The binder covered a surface of the target built from helices, the strands beside them and the loops that connect them, a mixture of nonpolar side chains, histidines, arginines and backbone groups. The target was an aminoalkylphosphonic acid N-acetyltransferase from Pseudoruegeria, and the binder was a helical minibinder of 85 residues.

Target sequence: MTVSVEEKRISVRAAGRQDVPALLTMIAALAAHHGDAARIDAQGLQDALFGPQAWARVALAEIDGRPVGYAALRVTGLLHFARRGLDLHHLYVAPAHRGQGVGRALVAHAEALGRSLGCEHLLVSADPANWQARRAYERMGFVSRTVQAAHYGKAL

Starting binder sequence: GKRFKKEASELLDELEELGYPAFSRYMREFFKKYLENPDDEDDSPFNSLDKKVREEYEAMMKDPRGRELYERLERLFEEYERENR

Predicted complex (target, then binder):
Amino acid sequence: MTVSVEEKRISVRAAGRQDVPALLTMIAALAAHHGDAARIDAQGLQDALFGPQAWARVALAEIDGRPVGYAALRVTGLLHFARRGLDLHHLYVAPAHRGQGVGRALVAHAEALGRSLGCEHLLVSADPANWQARRAYERMGFVSRTVQAAHYGKAL
Amino acid sequence: GKRFKKEASELLDELEELGYPAFSRYMREFFKKYLENPDDEDDSPFNSLDKKVREEYEAMMKDPRGRELYERLERLFEEYERENR
Repeated sequence: MTVSVEEKRISVRAAGRQDVPALLTMIAALAAHHGDAARIDAQGLQDALFGPQAWARVALAEIDGRPVGYAALRVTGLLHFARRGLDLHHLYVAPAHRGQGVGRALVAHAEALGRSLGCEHLLVSADPANWQARRAYERMGFVSRTVQAAHYGKAL
Repeated sequence: GKRFKKEASELLDELEELGYPAFSRYMREFFKKYLENPDDEDDSPFNSLDKKVREEYEAMMKDPRGRELYERLERLFEEYERENR
């Protein structure tokens, strides 16, 4: 599915195997901004997106055929409600292309994808200190959710 | 507008003096951009938060005085938005 913004010629589509090199670059840039190093390589990304046990989906944003951002998504669900959600795990826009509607186009694509998959919610998290992300999501119609329960983790 | 800018700057000066200069710089940049174009901010917020800013935020929230100043800043901004929207 492609979403276009008339004045900026932004297109958003599902990523294909040919996009793996560009995605690796952008994933590394996002990790570096967090102060992390990306651990995924080309084979790992191929397996995550296109393999028999694929667990993520990626939408790619382009301007004039050039990758400028991506959204990484996961389908989630609550079995007892037989309901699906779509979790927007990563959202990245290349610095040179910020302020041009790329992030909004990626979110619009995620909304459409969620509807086509029967998802009832599109979910995103923002660092509490990231006021820019929080404001942007609120303007797009996301509603802040209260903490519902204690969450526990165990290293495997 | 002018009252918000002054009060926000004063709170951010206090946070900087308390030990949170990267966070203060981040917030000054956010307010500057927000005040210039409050309705057209759809892609800068989607970048991950700078590591130093995140570290300072975490430390600030464990510091009772830092948390108080942060919460005052948050209330000030919410009040401004309510009055201007």

All structures and effects on binding described here came from computer prediction, and none was measured in a laboratory.

At the start, binder residues M27, F30, F31, Y70, L73 and F77 surrounded the target's W131, while the binder loop following helix 3 ran past the target's H33, R98 and N130. Each mutant carried one mutation in the binder and was compared with the working design, the best so far, which was initially the starting sequence.

The first mutant, D40V, replaced an aspartate in helix 3 that had no steady contact with the target. The mutation was predicted to be neutral. The valine only grazed the target's R139, and although the binder's E41 gained a contact with the target's R104, position 40 itself probably lay too far out to matter.

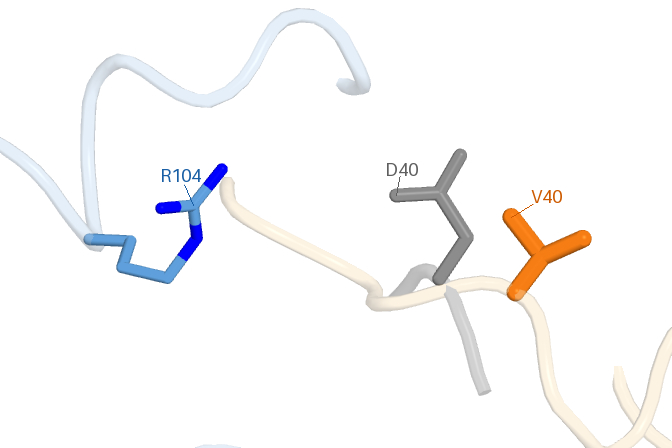
D40V near the target's R104, with the old side chain in gray, the new one in orange and target residues in blue. Only one of the repeated predictions is pictured each time, with dashes for its possible hydrogen bonds; the text goes by what most predictions agree on, which may be fewer bonds.

R54F put an aromatic ring in helix 4, where the arginine had just brushed the target's D127. Predicted binding was about the same. The phenylalanine rested against D127, but a nonpolar ring offers a carboxylate little, which may be why closer contact brought no gain.

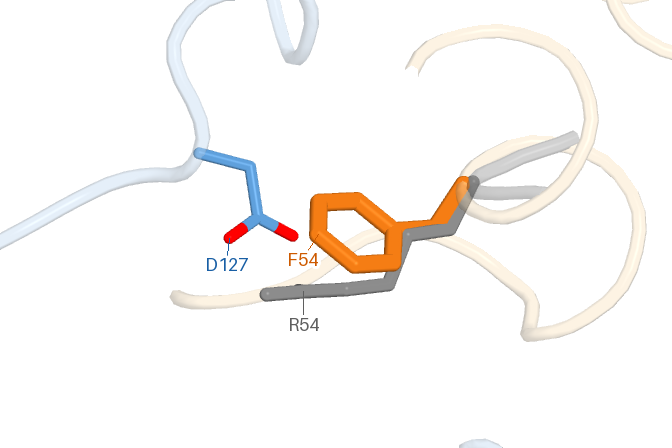
R54F beside the target's D127.

P45L altered a loop proline that lay against the target's A133 and A136. The calculation neither favored nor disfavored it. Leucine kept those contacts and reached the target's L91 and Y137 as well, so extra nonpolar contact from this position was evidently not enough.

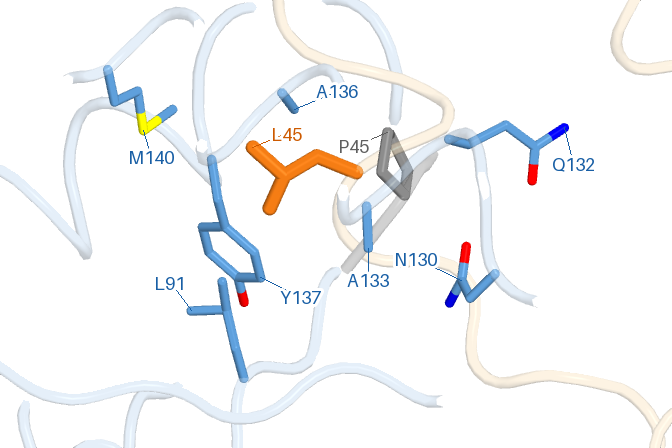
P45L among the target's L91, A133, A136, Y137 and neighboring residues.

In helix 5, E81T removed a glutamate that formed a salt bridge with the target's R135. This was expected neither to help nor to hurt. Threonine made no steady contact, while the binder's E41 gained a salt bridge with the target's R104. The new pair may have compensated, or the old one may have been worth little, as exposed ion pairs often are.

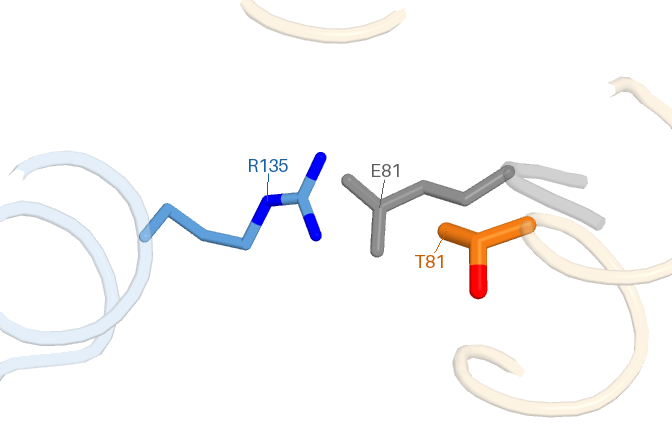
E81T and the target's R135.

S48F enlarged a loop serine that touched and hydrogen bonded to the target's H33 and H34. The predicted effect was neutral. The ring met the target's L30, H34 and H90, and the backbone bond to H33 survived, but the bond to H34 disappeared. Added packing may have roughly offset the polar loss.

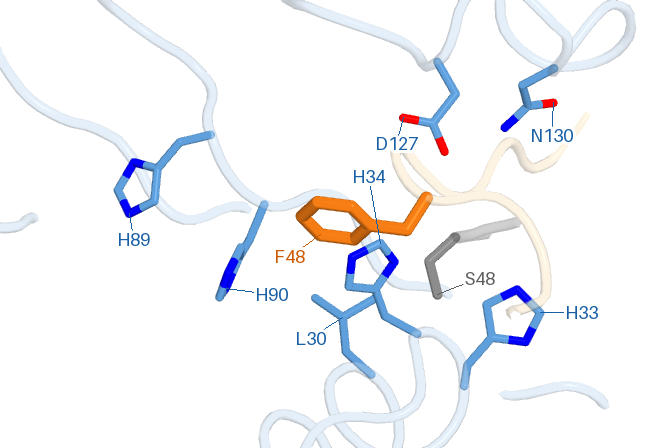
S48F near the target's L30, H33, H34 and H90.

F77K exchanged a helix 5 phenylalanine lying against the target's W131 for lysine. Predicted binding hardly changed, even though a salt bridge and backbone hydrogen bonds were lost elsewhere. Lysine still contacted W131, plausibly because its long hydrocarbon stem could stand in for part of the ring.

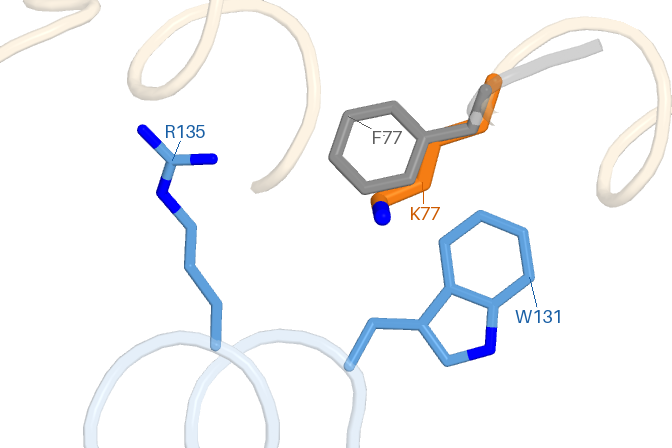
F77K with the target's W131 and R135.

D50Q lengthened and neutralized a loop aspartate that made glancing contact with the target's H33. The calculation showed no preference. Glutamine settled more fully against H33 but formed no hydrogen bond there, and the added contact was apparently of little value.

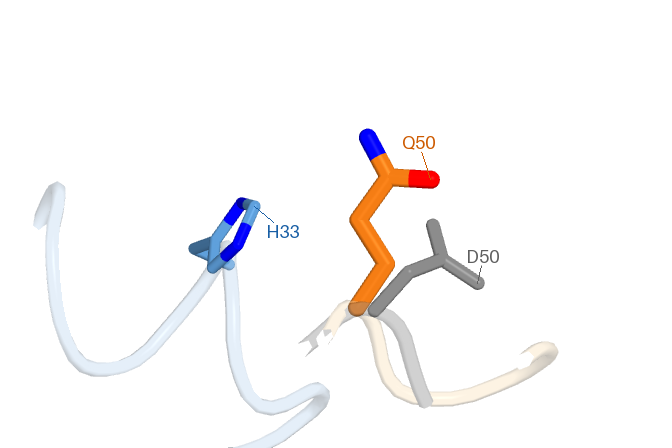
D50Q next to the target's H33.

E41Q took the charge off a helix 3 glutamate at the fringe of the target's R139. It was predicted to be neutral. Glutamine had no steady partner, and the nearby binder loop traded some contacts, suggesting that this charge had contributed little.

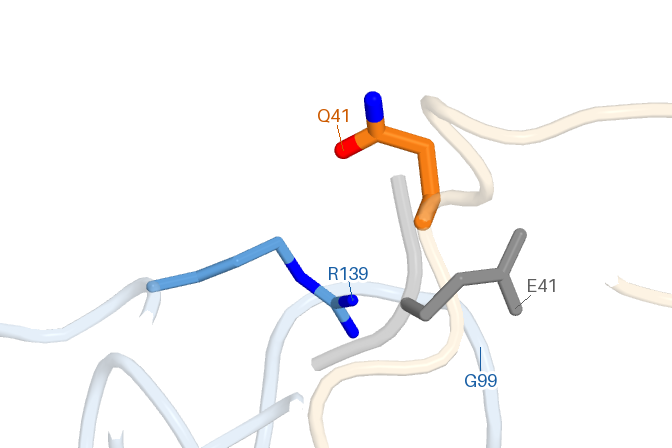
E41Q with the target's G99 and R139.

P45T substituted a small polar residue for the proline that touched the target's A133 and A136. Predicted binding stayed level. Threonine contacted the target's Q132 and A133, and the binder's L49 gained a backbone hydrogen bond to the target's D127. In this setting, position 45 seemed to tolerate quite different side chains, and the starting sequence remained the working design.

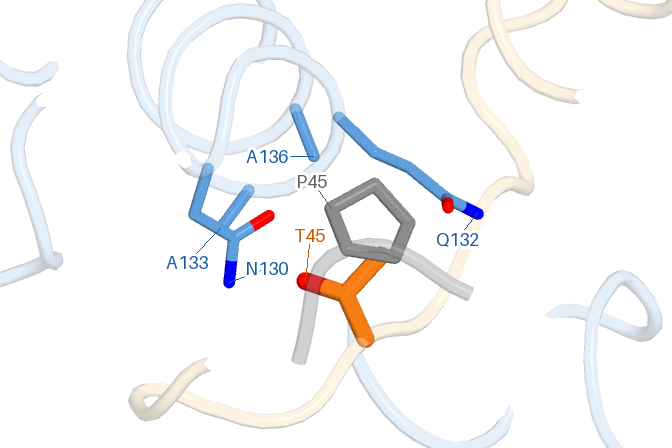
P45T beside the target's N130, Q132, A133 and A136.

S44P changed a loop serine that only skimmed the target's R98 and Q132. Predicted binding was much stronger, and this mutant became the working design. The proline sat in a largely nonpolar pocket formed by the target's L91, A133, A136, Y137 and M140. Next door, the binder's D43 gained hydrogen bonds to the backbone of the target's G101 and G103, while the binder's P45 gave up the target's A136.

Leucine at position 45 had reached much of this pocket without benefit, so occupancy alone was an unlikely explanation. Proline also restricts backbone rotation, and it probably both filled the pocket and held the loop in a shape that suited D43.

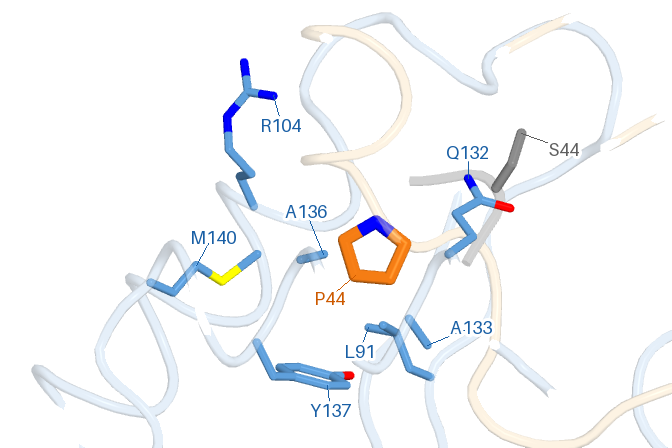
S44P among the target's L91, A133, A136, Y137 and M140, with the old binder superimposed on the new pose.

D40G removed the side chain of an aspartate that now lightly touched the target's G99 and Q132. The mutation was predicted to be neutral and was not kept. Glycine made no steady contact, which agreed with the valine result in marking this position as peripheral.

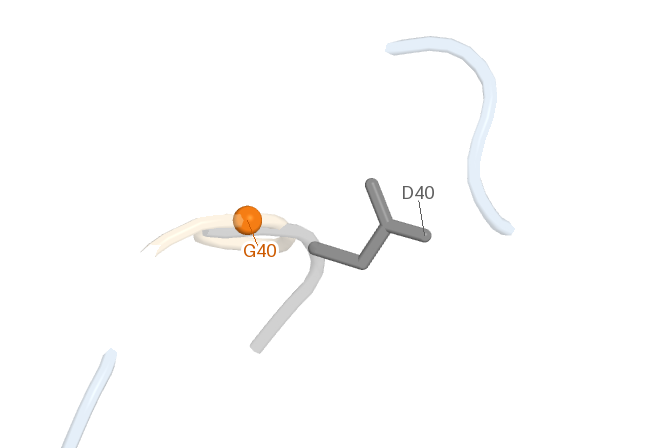
D40G, with the old binder superimposed on the new pose and no target residue close enough to draw.

P45A replaced a proline that, in the working design, contacted the target's R98 and Q132 and shared a backbone hydrogen bond with the target's V93. This mutation was favored by the calculation and was carried forward alongside S44P. Alanine kept the backbone bond and lay against V93 and R98. The binder's F23, E41 and D43 gained contacts with the target's A129, Q132 and R104, respectively, though some backbone bonds to the target's H33 were lost.

With proline now at position 44, a small, less constrained neighbor may have let the loop settle. Leucine and threonine had been tried only before S44P, so they could not be ranked directly against alanine.

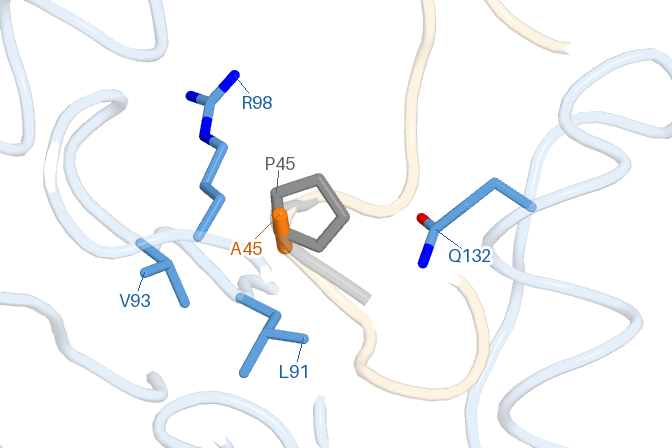
P45A with the target's L91, V93, R98 and Q132.

K52E reversed the charge of a helix 4 lysine that had no lasting contact with the target. No real change in binding was predicted. The glutamate also found no partner, so charge at this position seemed unimportant.

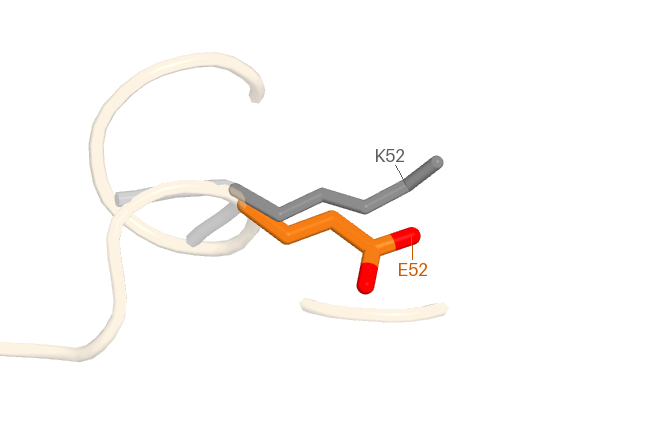
K52E, with no target residue near enough to be shown.

S48Y introduced tyrosine where serine touched the target's H34 and hydrogen bonded through its backbone to H33 and H34. The calculation strongly disfavored it. Tyrosine contacted the target's L30, H33, Y92 and R98 and bonded to the backbone of L91 and V93, but the original histidine bonds vanished, as did the contacts of the binder's F23 and E41 with the target's A129 and Q132.

Phenylalanine had been tolerated here in the starting design. Either the added hydroxyl drew the ring into a disruptive position or the altered loop no longer had room for a ring, and these mutants could not distinguish the two.

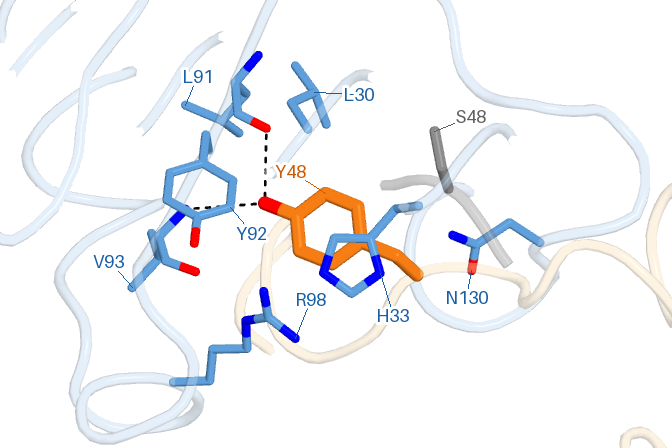
S48Y near the target's L30, H33, L91, Y92, V93 and R98, with the old binder superimposed on the new pose.

N47R replaced a loop asparagine that touched the target's A126, hydrogen bonded to Y137, and made backbone bonds to D127 and N130. It was predicted to be strongly deleterious. Arginine retained the N130 bond and added one to the target's Q132, but lost A126, D127 and Y137. The long, charged side chain probably could not fit where the compact amide had been.

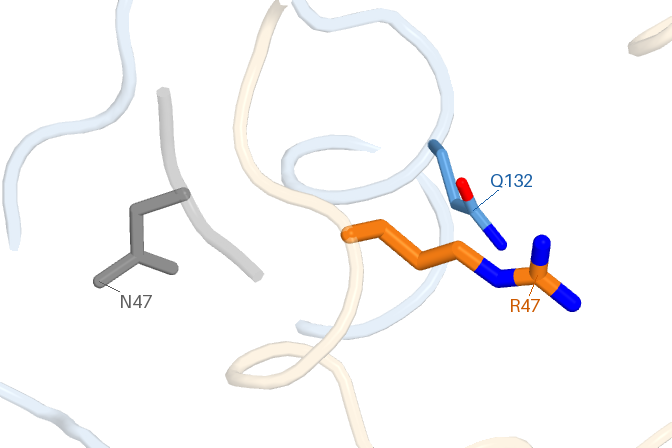
N47R and the target's Q132, with the old binder superimposed on the new pose.

P44A trimmed the proline seated among the target's L91, G103, A136, Y137 and M140. Predicted binding was much weaker. Alanine left the pocket and touched only the target's R98, and the binder's E41 and D42 lost contacts with the target's Q132 and R139. Like the original serine, alanine presumably lacked the bulk and backbone restraint needed to seat the loop.

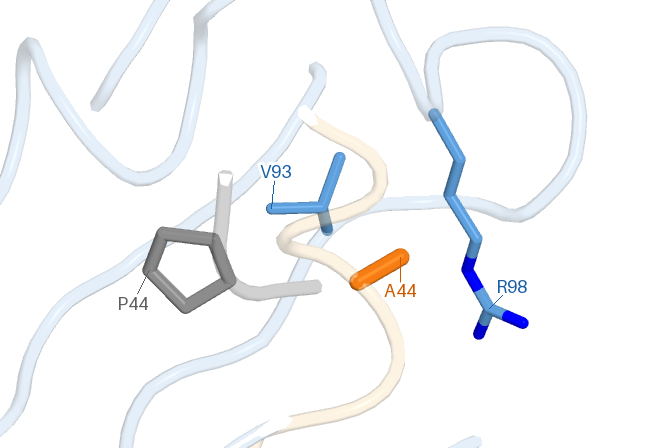
P44A by the target's V93 and R98, with the old binder superimposed on the new pose.

The best design overall carried S44P and P45A. Its predicted binding was much stronger than that of the starting design, and its interface was modelled with confidence.

Final binder sequence: GKRFKKEASELLDELEELGYPAFSRYMREFFKKYLENPDDEDDPAFNSLDKKVREEYEAMMKDPRGRELYERLERLFEEYERENR

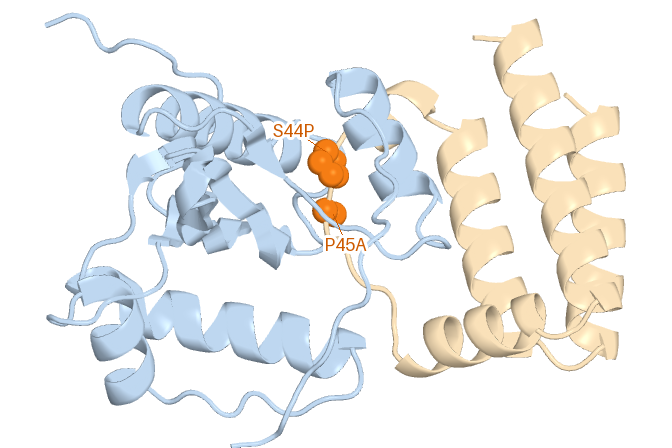
The whole final complex, with the target in pale blue, the binder in pale orange and the side chains that differ from the start as orange spheres.

For this target, the predictions favored a closely fitted binder loop. They called for proline at position 44, in the pocket lined by the target's L91, A136, Y137 and M140, followed by a small alanine at 45 against the target's V93 and R98. They preferred a compact asparagine at 47, bonded to the target's D127, N130 and Y137, and a small serine at 48 beside the target's H33 and H34. The binder's D43 also hydrogen bonded to the target backbone from G99 to R104, and aromatic and aliphatic side chains enclosed the target's W131, although these features were untested apart from the tolerated F77K.

The calculation disfavored serine or alanine at binder position 44, arginine at 47 and tyrosine at 48, and was indifferent to the changes tried at 40, 41, 50, 52, 54 and 81. A side chain that added contacts was not favored for that alone, and the predicted gains came with small residues that appeared to seat the whole loop.